# Substitutions in an antibody Fv designed against MBF1

Target, transcription factor MBF1 from Pleistophoridae (possibly a single domain): MSDQDTKPLIIKKYVKKSVKQEEEVSRLVKLDVKGTKIMVHARENMKMTQKDLAGKINKPVSVVRDIEKGEEVERSVVEMVEKTLGVKVLGGK

Starting Fv: VH: EVQLVESGGGLVQPGGSLRLSCAASGFTISNTQMHWVRQAPGKGLEWVAYINPSDGFTSYADSVKGRFTISADTSKNTAYLQMNSLRAEDTAVYYCARRSDEIPDPFLFYYWGQGTLVTVSS VL: DIQMTQSPSSLSASVGDRVTITCRASQSISNELAWYQQKPGKAPKLLIYSASSLASGVPSRFSGSRSGTDFTLTISSLQPEDFATYYCQQGFLGLVTFGQGTKVEIK

Here is the predicted structure of the unmutated complex.
């Protein structure tokens, strides 16, 4: 999970060095209240449970639940959620 | 009854452009995602792109990124595929497709149109 | 990318035969596999989703199964209307990939 696993197209394991630590910090995100509402609404509109969505992105259901609570998560996981649901949830002001 | 009708296919030279339309009836396209899937003559299926008209979110296969643009006009209940810089390998029947209302999977294509043929040839 | 390898690419069979088609994923995709039927000049039809669930209106002679990364479509007793090309499809991780297809022909 070392060097090649840091590419943005690949869901990757975790990193340890200071250079990798800088990349890891920049890759962690939280959904704001608007983003969590968009995510929940899009998922429910498709009649998907959190478990259904977790299965589509190869994550434990707790990961989907935590994202919808606004907890910190890797950007790459949010991007898979966005591609699966067809919505942008990482919206800035 | 859900129907999808593709149009706009034809013969075009390499480097040219063409716009495909997918007219939907029996549902409102802003309530779902609209997909394009293509099939080269005698070959298999290849997913091309999708749009969620209610959000504007789009996603593309790597083979068409930067050349194709998917869009929707919800007032006409129609999705579009603008194809630029066309190549011989883009020759295919282009289908639009949509998920089932009942199965909770956005990438299961239950409804399909009849397809429209695009031929890219000198 | 997840690659889907179907086998065989074609087969010949008679009405009444049991037909088995295999699709192998290049990595684990859980049960996230669908099967489609396509007749010449027609759009594909969804047959199986989630590896083994029959889509609405699909005859019970069709079934799907999974063993690890190997997925199987079985037609228990081939009918004249089943001569077609069959495709597997995965929609895992927000990506869509089809297998290359298996053509089932009259012997």
């Amino acid at each position: 999970m070392s060097d090649q696993d840091t590419k943005p197209l690949i869901i990757k394991k975790y990193v340890k060095k200071s250079v990798k630590q800088e990349e890891e910090v920049s890759r962690l995100v939280k959904l704001d209240v608007k983003g969590t509402k968009i995510m929940v609404h899009a998922r429910e509109n498709m009649k998907m449970t959190q478990k259904d969505l977790a299965g589509k992105i190869n994550k434990p259901v707790s990961v989907v639940r935590d994202i919808e609570k606004g907890e910190e998560v890797e950007r790459s996981v949010v991007e898979m959620v966005e591609k699966t649901l067809g919505v942008k949830v990482l919206g800035g002001k | 009854e859900v129907q999808l009708v593709e149009s706009g296919g034809g013969l075009v030279q390499p480097g040219g452009s063409l716009r495909l339309s997918c007219a939907a009836s029996g549902f409102t396209i802003s309530n779902t995602q609209m997909h394009w899937v293509r099939q080269a003559p005698g070959k298999g299926l290849e997913w091309v792109a999708y749009i969620n008209p209610s959000d504007g979110f789009t996603s593309y296969a790597d083979s068409v990124k930067g050349r194709f643009t998917i869009s929707a006009d919800t007032s006409k209940n129609t999705a579009y595929l603008q194809m630029n810089s066309l190549r011989a390998e883009d020759t295919a029947v282009y289908y639009c497709a949509r998920r089932s209302d009942e199965i909770p999977d956005p990438f299961l294509f239950y409804y399909w149109g009849q397809g429209t043929l695009v031929t890219v040839s000198s | 990318d997840i690659q889907m390898t179907q086998s065989p690419s074609s087969l010949s069979a008679s009405v009444g035969d049991r037909v088995t088609i295999t699709c192998r994923a290049s990595q684990s995709i859980s049960n996230e596999l669908a099967w489609y039927q396509q007749k010449p000049g027609k759009a594909p039809k969804l047959l199986i989703y989630s590896a083994s669930s029959l889509a609405s209106g699909v005859p019970s002679r069709f079934s799907g199964s999974r063993s690890g990364t190997d997925f199987t479509l079985t037609i228990s007793s081939l009918q004249p209307e089943d001569f077609a090309t069959y495709y597997c499809q995965q929609g895992f991780l927000g990506l869509v990939t089809f297998g290359q297809g298996t053509k089932v022909e009259i012997k």

The site on MBF1 spanned two largely helical stretches, I38 to N58 and M80 to K88. It offered nonpolar side chains such as M46 and M48, several lysines, and exposed backbone around K83 to G86.

HC and LC mark the antibody's heavy and light chains, and unprefixed residues belong to the target. Numbering is sequential along each chain. All structures and binding effects were predicted by a model, and experiments might show something different. Each mutant was compared with its parent, the best design up to that point.

## HC D105Y

HC D105Y gave a large predicted loss and was dropped. In the parent, this CDR-H3 aspartate lay against K56 and formed a salt bridge with it. The mutant could not be placed reliably on the target. Tyrosine is neutral and bulky, so lost charge pairing and crowding were both plausible causes.

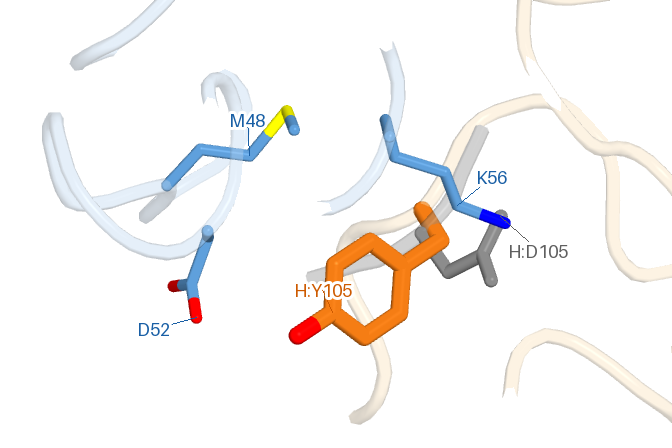
HC D105Y laid onto the parent's pose, with the old side chain in gray, the new one in orange, and target M48, D52 and K56 in blue. Here and below, any dashes link polar atoms that lie close in one sampled model; the discussion ignores those that don't recur across predictions.

## HC F57Y

HC F57Y ranked higher and became the parent. Both rings at this CDR-H2 position rested on E82, K83, G86, V87 and K88. The added hydroxyl may have suited these partly polar surroundings, but the unchanged contacts did not explain the gain.

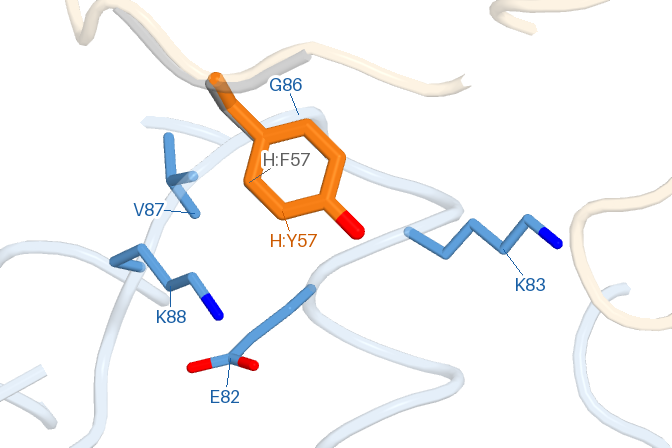
HC F57Y beside target E82, K83 and G86 to K88.

## HC P106L/LC G94S

Together, HC P106L and LC G94S were predicted to be harmful, so the parent stayed. HC P106 in CDR-H3 had sat against M46, M48 and T84, whereas the leucine only grazed the target. In CDR-L3, LC S94 added hydrogen bonds to K83 and T84. Meanwhile HC F107 shifted from T84 to K83, and HC R99 lost its hydrogen bond to the M46 backbone. A less well seated CDR-H3 may have outweighed the serine's new bonds.

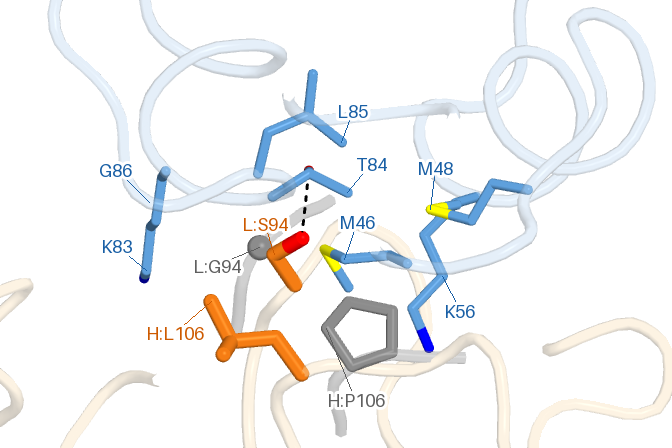
HC P106L/LC G94S with target M46, M48, K56 and K83 to G86.

## HC N52T/HC I103P

The HC N52T/HC I103P mutant ranked lower and was not kept. Threonine preserved the CDR-H2 hydrogen bond to the G86 backbone but lost the asparagine's packing there. In CDR-H3, the isoleucine had brushed M46, and the proline made no lasting contact. HC P104 moved from M48 to M46, and hydrogen bonds from HC Q33 to L85 and HC R99 to M46 disappeared. A second consecutive proline may have reshaped the loop, although either substitution could have been responsible.

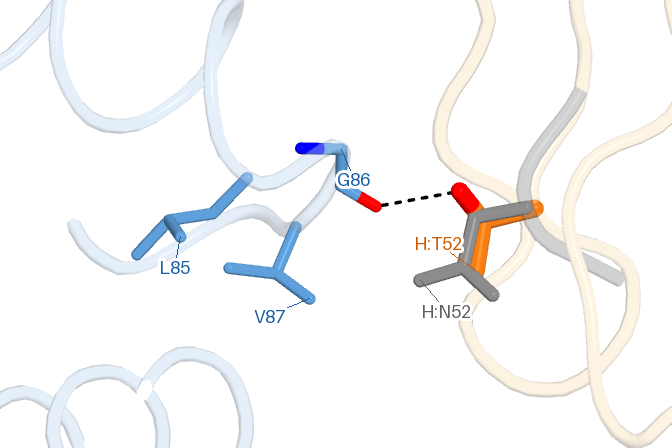
HC N52T next to target L85, G86 and V87.

## LC L95I

LC L95I brought a predicted loss and was discarded. Leucine and isoleucine both made only glancing contact with K83 from CDR-L3, so the contacts left this result unexplained.

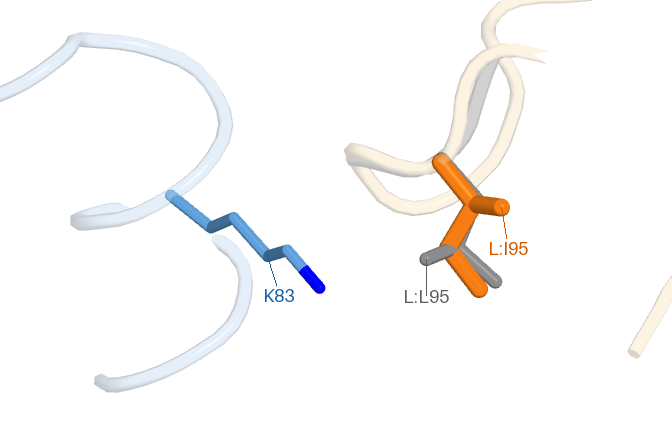
LC L95I near target K83.

## HC Q33L/HC D55H

The pair HC Q33L/HC D55H was predicted to be helpful, and both substitutions were carried forward. In CDR-H1, HC L33 traded the glutamine's hydrogen bond to the L85 backbone for packing on M46, a natural partner for leucine. In CDR-H2, HC H55 stayed against V87 but lacked the aspartate's bond to the K88 backbone.

Nearby, HC N52 picked up the L85 backbone, and the HC S30 backbone bonded to N45. HC Y50 lost its bond to G86, HC Y57 its packing on E82, and HC R99 its packing on M46. Nonpolar cover for M46 may have helped, but neither substitution was tested alone.

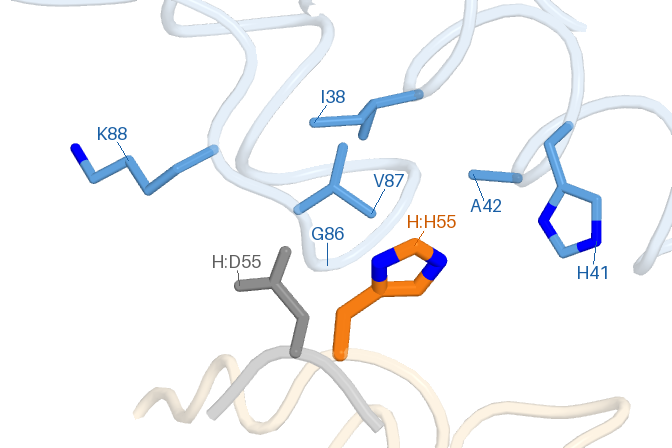
HC D55H among target I38, H41, A42 and G86 to K88.

## HC L33F/HC Y57F

HC L33F with HC Y57F ranked lower, leaving the parent unchanged. HC F33 reached beyond M46 to L85 and G86, and HC F57 added E82 and K83 to the tyrosine's contacts. However, the HC S30 bond to N45 was lost. The result agreed with the earlier preference for HC Y57, and the larger HC F33 may also have displaced CDR-H1. Touching more of the target did not ensure a better design.

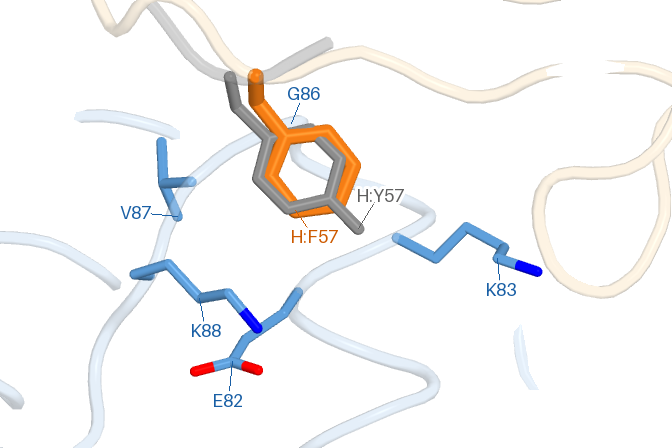
HC Y57F against target E82, K83 and G86 to K88.

## HC S30N/HC D105N

A large predicted loss followed HC S30N/HC D105N, and the mutant was set aside. HC N30 retained the backbone bond to N45. HC N105 still lay against K56, but its neutral amide could not form the salt bridge. HC P106 also left M48. A new salt bridge from HC D101 to K47 and renewed packing of HC R99 on M46 did not compensate. Since asparagine is close to aspartate in size, the missing charge was the likeliest cause.

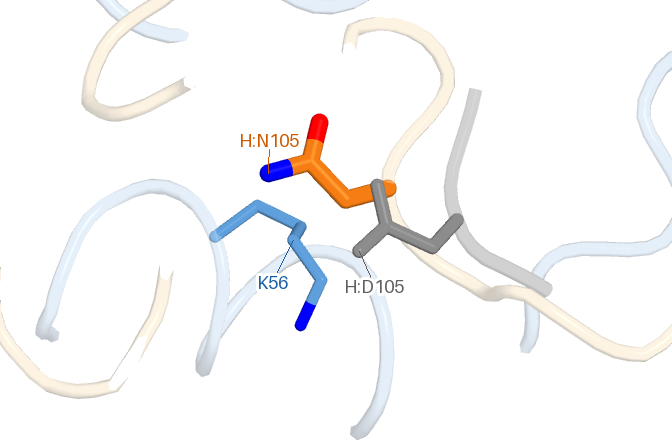
HC D105N facing target K56.

## HC D105N/HC F107Y

HC D105N combined with HC F107Y was predicted to be very harmful and was not kept. HC Y107 in CDR-H3 preserved the ring's contact with T84 and added hydrogen bonds to the K83 and T84 backbones. HC N105 again touched K56 without a salt bridge. Every mutant lacking HC D105 had fallen far below its parent, which suggested that this charge pair was hard to replace.

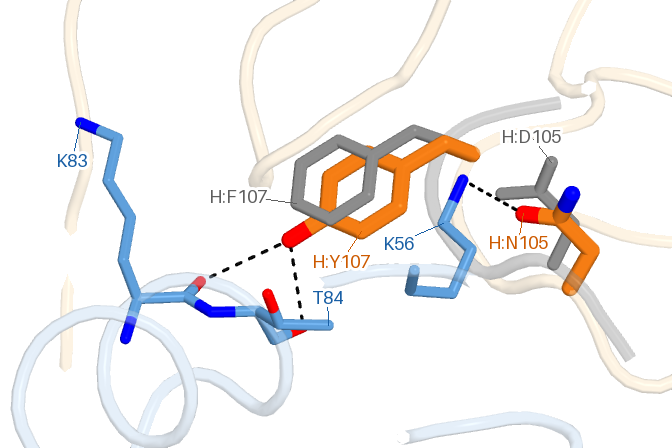
HC D105N/HC F107Y with target K56, K83 and T84.

## HC Y57H/LC L93S

The HC Y57H/LC L93S mutant ranked far lower and was dropped. In the parent, HC Y57 covered G86 to K88, while LC L93 in CDR-L3 nestled against I57 and M80. No dependable binding pose emerged for the mutant. Smaller, more polar side chains could have weakened either patch, and their effects could not be separated.

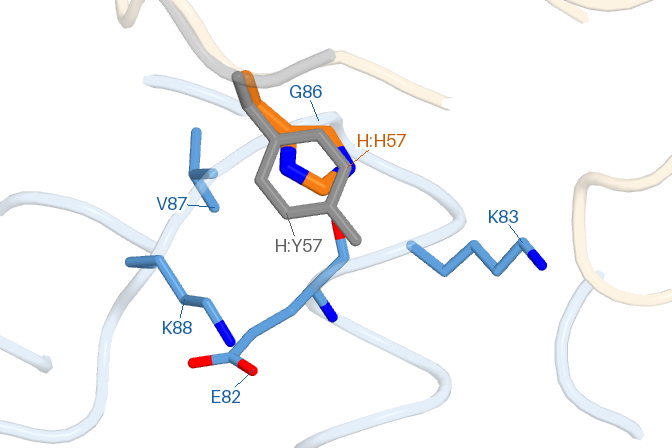
HC Y57H superimposed on the parent's pose, with target E82, K83 and G86 to K88.

## HC S30T/HC Y50H

HC S30T/HC Y50H produced a predicted loss, and the parent was retained. HC T30 made the same backbone bond to N45 as serine. In CDR-H2, HC Y50 had bonded to the K83 backbone and leaned on G86, whereas histidine scarcely reached K83. The shorter side chain probably could not span the gap.

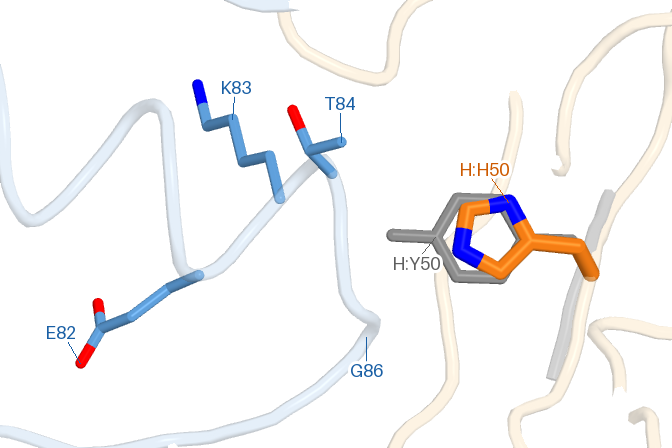
HC Y50H near target E82, K83, T84 and G86.

## LC G94S

On its own, LC G94S was predicted to be harmless, ranking about level with the parent, and was not adopted. Glycine had only skimmed K83 and T84, while serine packed against T84 and hydrogen-bonded to it. That bond may merely have repaid the cost of removing water from the hydroxyl.

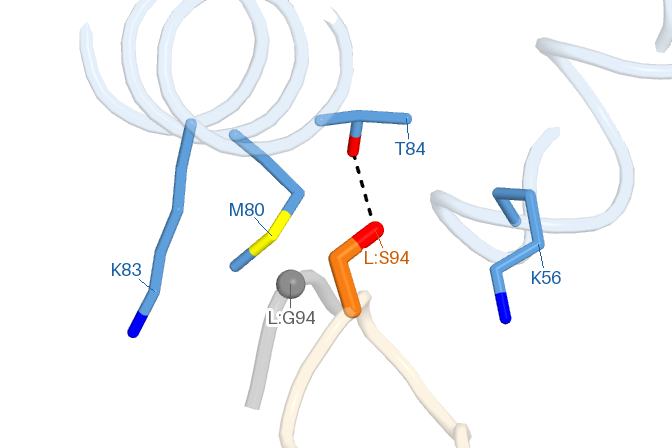
LC G94S with target K56, M80, K83 and T84.

## HC Y57K/HC S59G

With HC Y57K/HC S59G, the design ranked far lower, and neither substitution was kept. The tyrosine had lain along G86 to K88, and HC S59 had lightly touched K83. The mutant's pose was too uncertain to assign contacts. Lysine removed the ring and may have brought positive charge near K83 and K88, while glycine may have loosened CDR-H2.

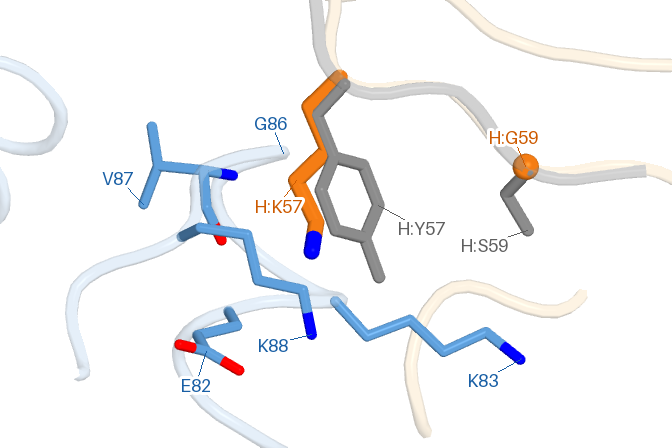
HC Y57K/HC S59G laid onto the parent's pose beside target E82, K83 and G86 to K88.

## HC S30T/HC P106L

HC S30T/HC P106L gave a predicted gain and became the parent. HC T30 kept the backbone bond to N45. Where HC P106 had packed only on M48, leucine engaged M46, M48 and L85, so fuller contact with this nonpolar cluster was a plausible explanation.

Each substitution had earlier appeared in a lower-ranked mutant, and neither was tested alone. This time HC L106 came with HC T30, HC L33 and HC H55 and without LC S94, suggesting that its fit depended on its surroundings.

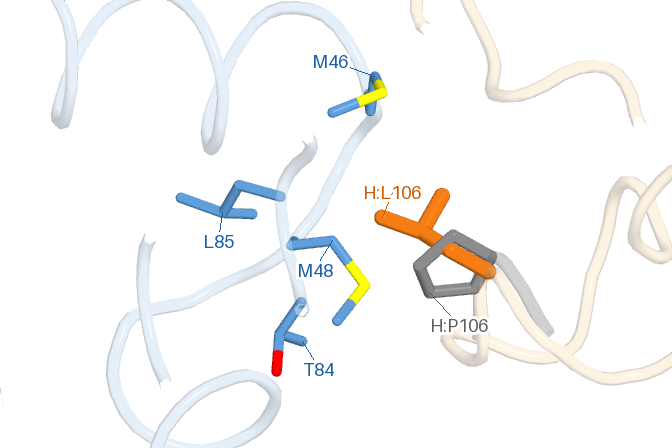
HC P106L among target M46, M48, T84 and L85.

## HC T32I/HC Y57W

HC T32I plus HC Y57W was predicted to be strongly harmful, so the parent stood. HC T32 in CDR-H1 had made only marginal contact with M46, and HC Y57 had covered G86 to K88. The mutant had no reliable pose. Tryptophan may have been too large for that surface, although an effect of isoleucine on CDR-H1 could not be excluded.

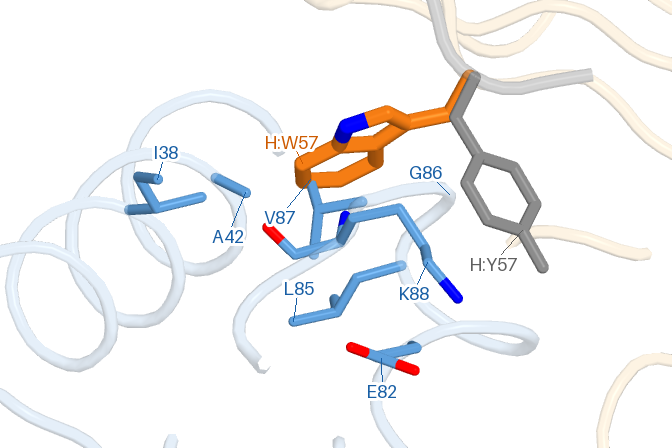
HC Y57W overlaid on the parent's pose, with target I38, A42, E82 and L85 to K88.

## The design with HC S30T/Q33L/D55H/F57Y/P106L

The best design carried these five HC substitutions and an unchanged LC. It ranked far higher than the start, and its interface was predicted with confidence.

Final Fv: VH: EVQLVESGGGLVQPGGSLRLSCAASGFTITNTLMHWVRQAPGKGLEWVAYINPSHGYTSYADSVKGRFTISADTSKNTAYLQMNSLRAEDTAVYYCARRSDEIPDLFLFYYWGQGTLVTVSS VL: DIQMTQSPSSLSASVGDRVTITCRASQSISNELAWYQQKPGKAPKLLIYSASSLASGVPSRFSGSRSGTDFTLTISSLQPEDFATYYCQQGFLGLVTFGQGTKVEIK

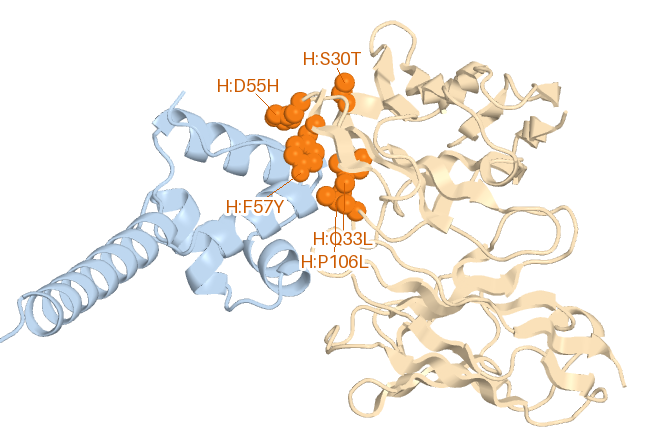
The whole final complex, with the target in pale blue, the Fv in pale orange, and side chains that differ from the start as orange spheres.

## What the predictions favored against MBF1

The clearest preference was for negative charge beside K56. HC D105 and LC E32 both formed salt bridges with this lysine, and the backbones of LC G91 and LC L93 hydrogen-bonded to the same residue. Of these positions, only HC D105 was varied.

The predictions also favored an aromatic ring along G86 to K88, with HC Y57 ahead of phenylalanine. In the best design, leucines covered the nonpolar patches: HC L33 on M46, HC L106 on M46, M48 and L85, and LC L93 on I57 and M80. HC H55 rested on A42 and V87, while HC Y50, HC N52 and HC R99 supplied polar groups that reached exposed target backbone.

The main thing to avoid was removing the charge of HC D105. Mutants that replaced HC Y57 with histidine, lysine or tryptophan, enlarged HC L33, or shortened HC Y50, HC N52 or LC L93 also ranked lower, though each carried a second substitution. Extra hydrogen bonds near K83 and T84 brought no predicted gain in any mutant that added them.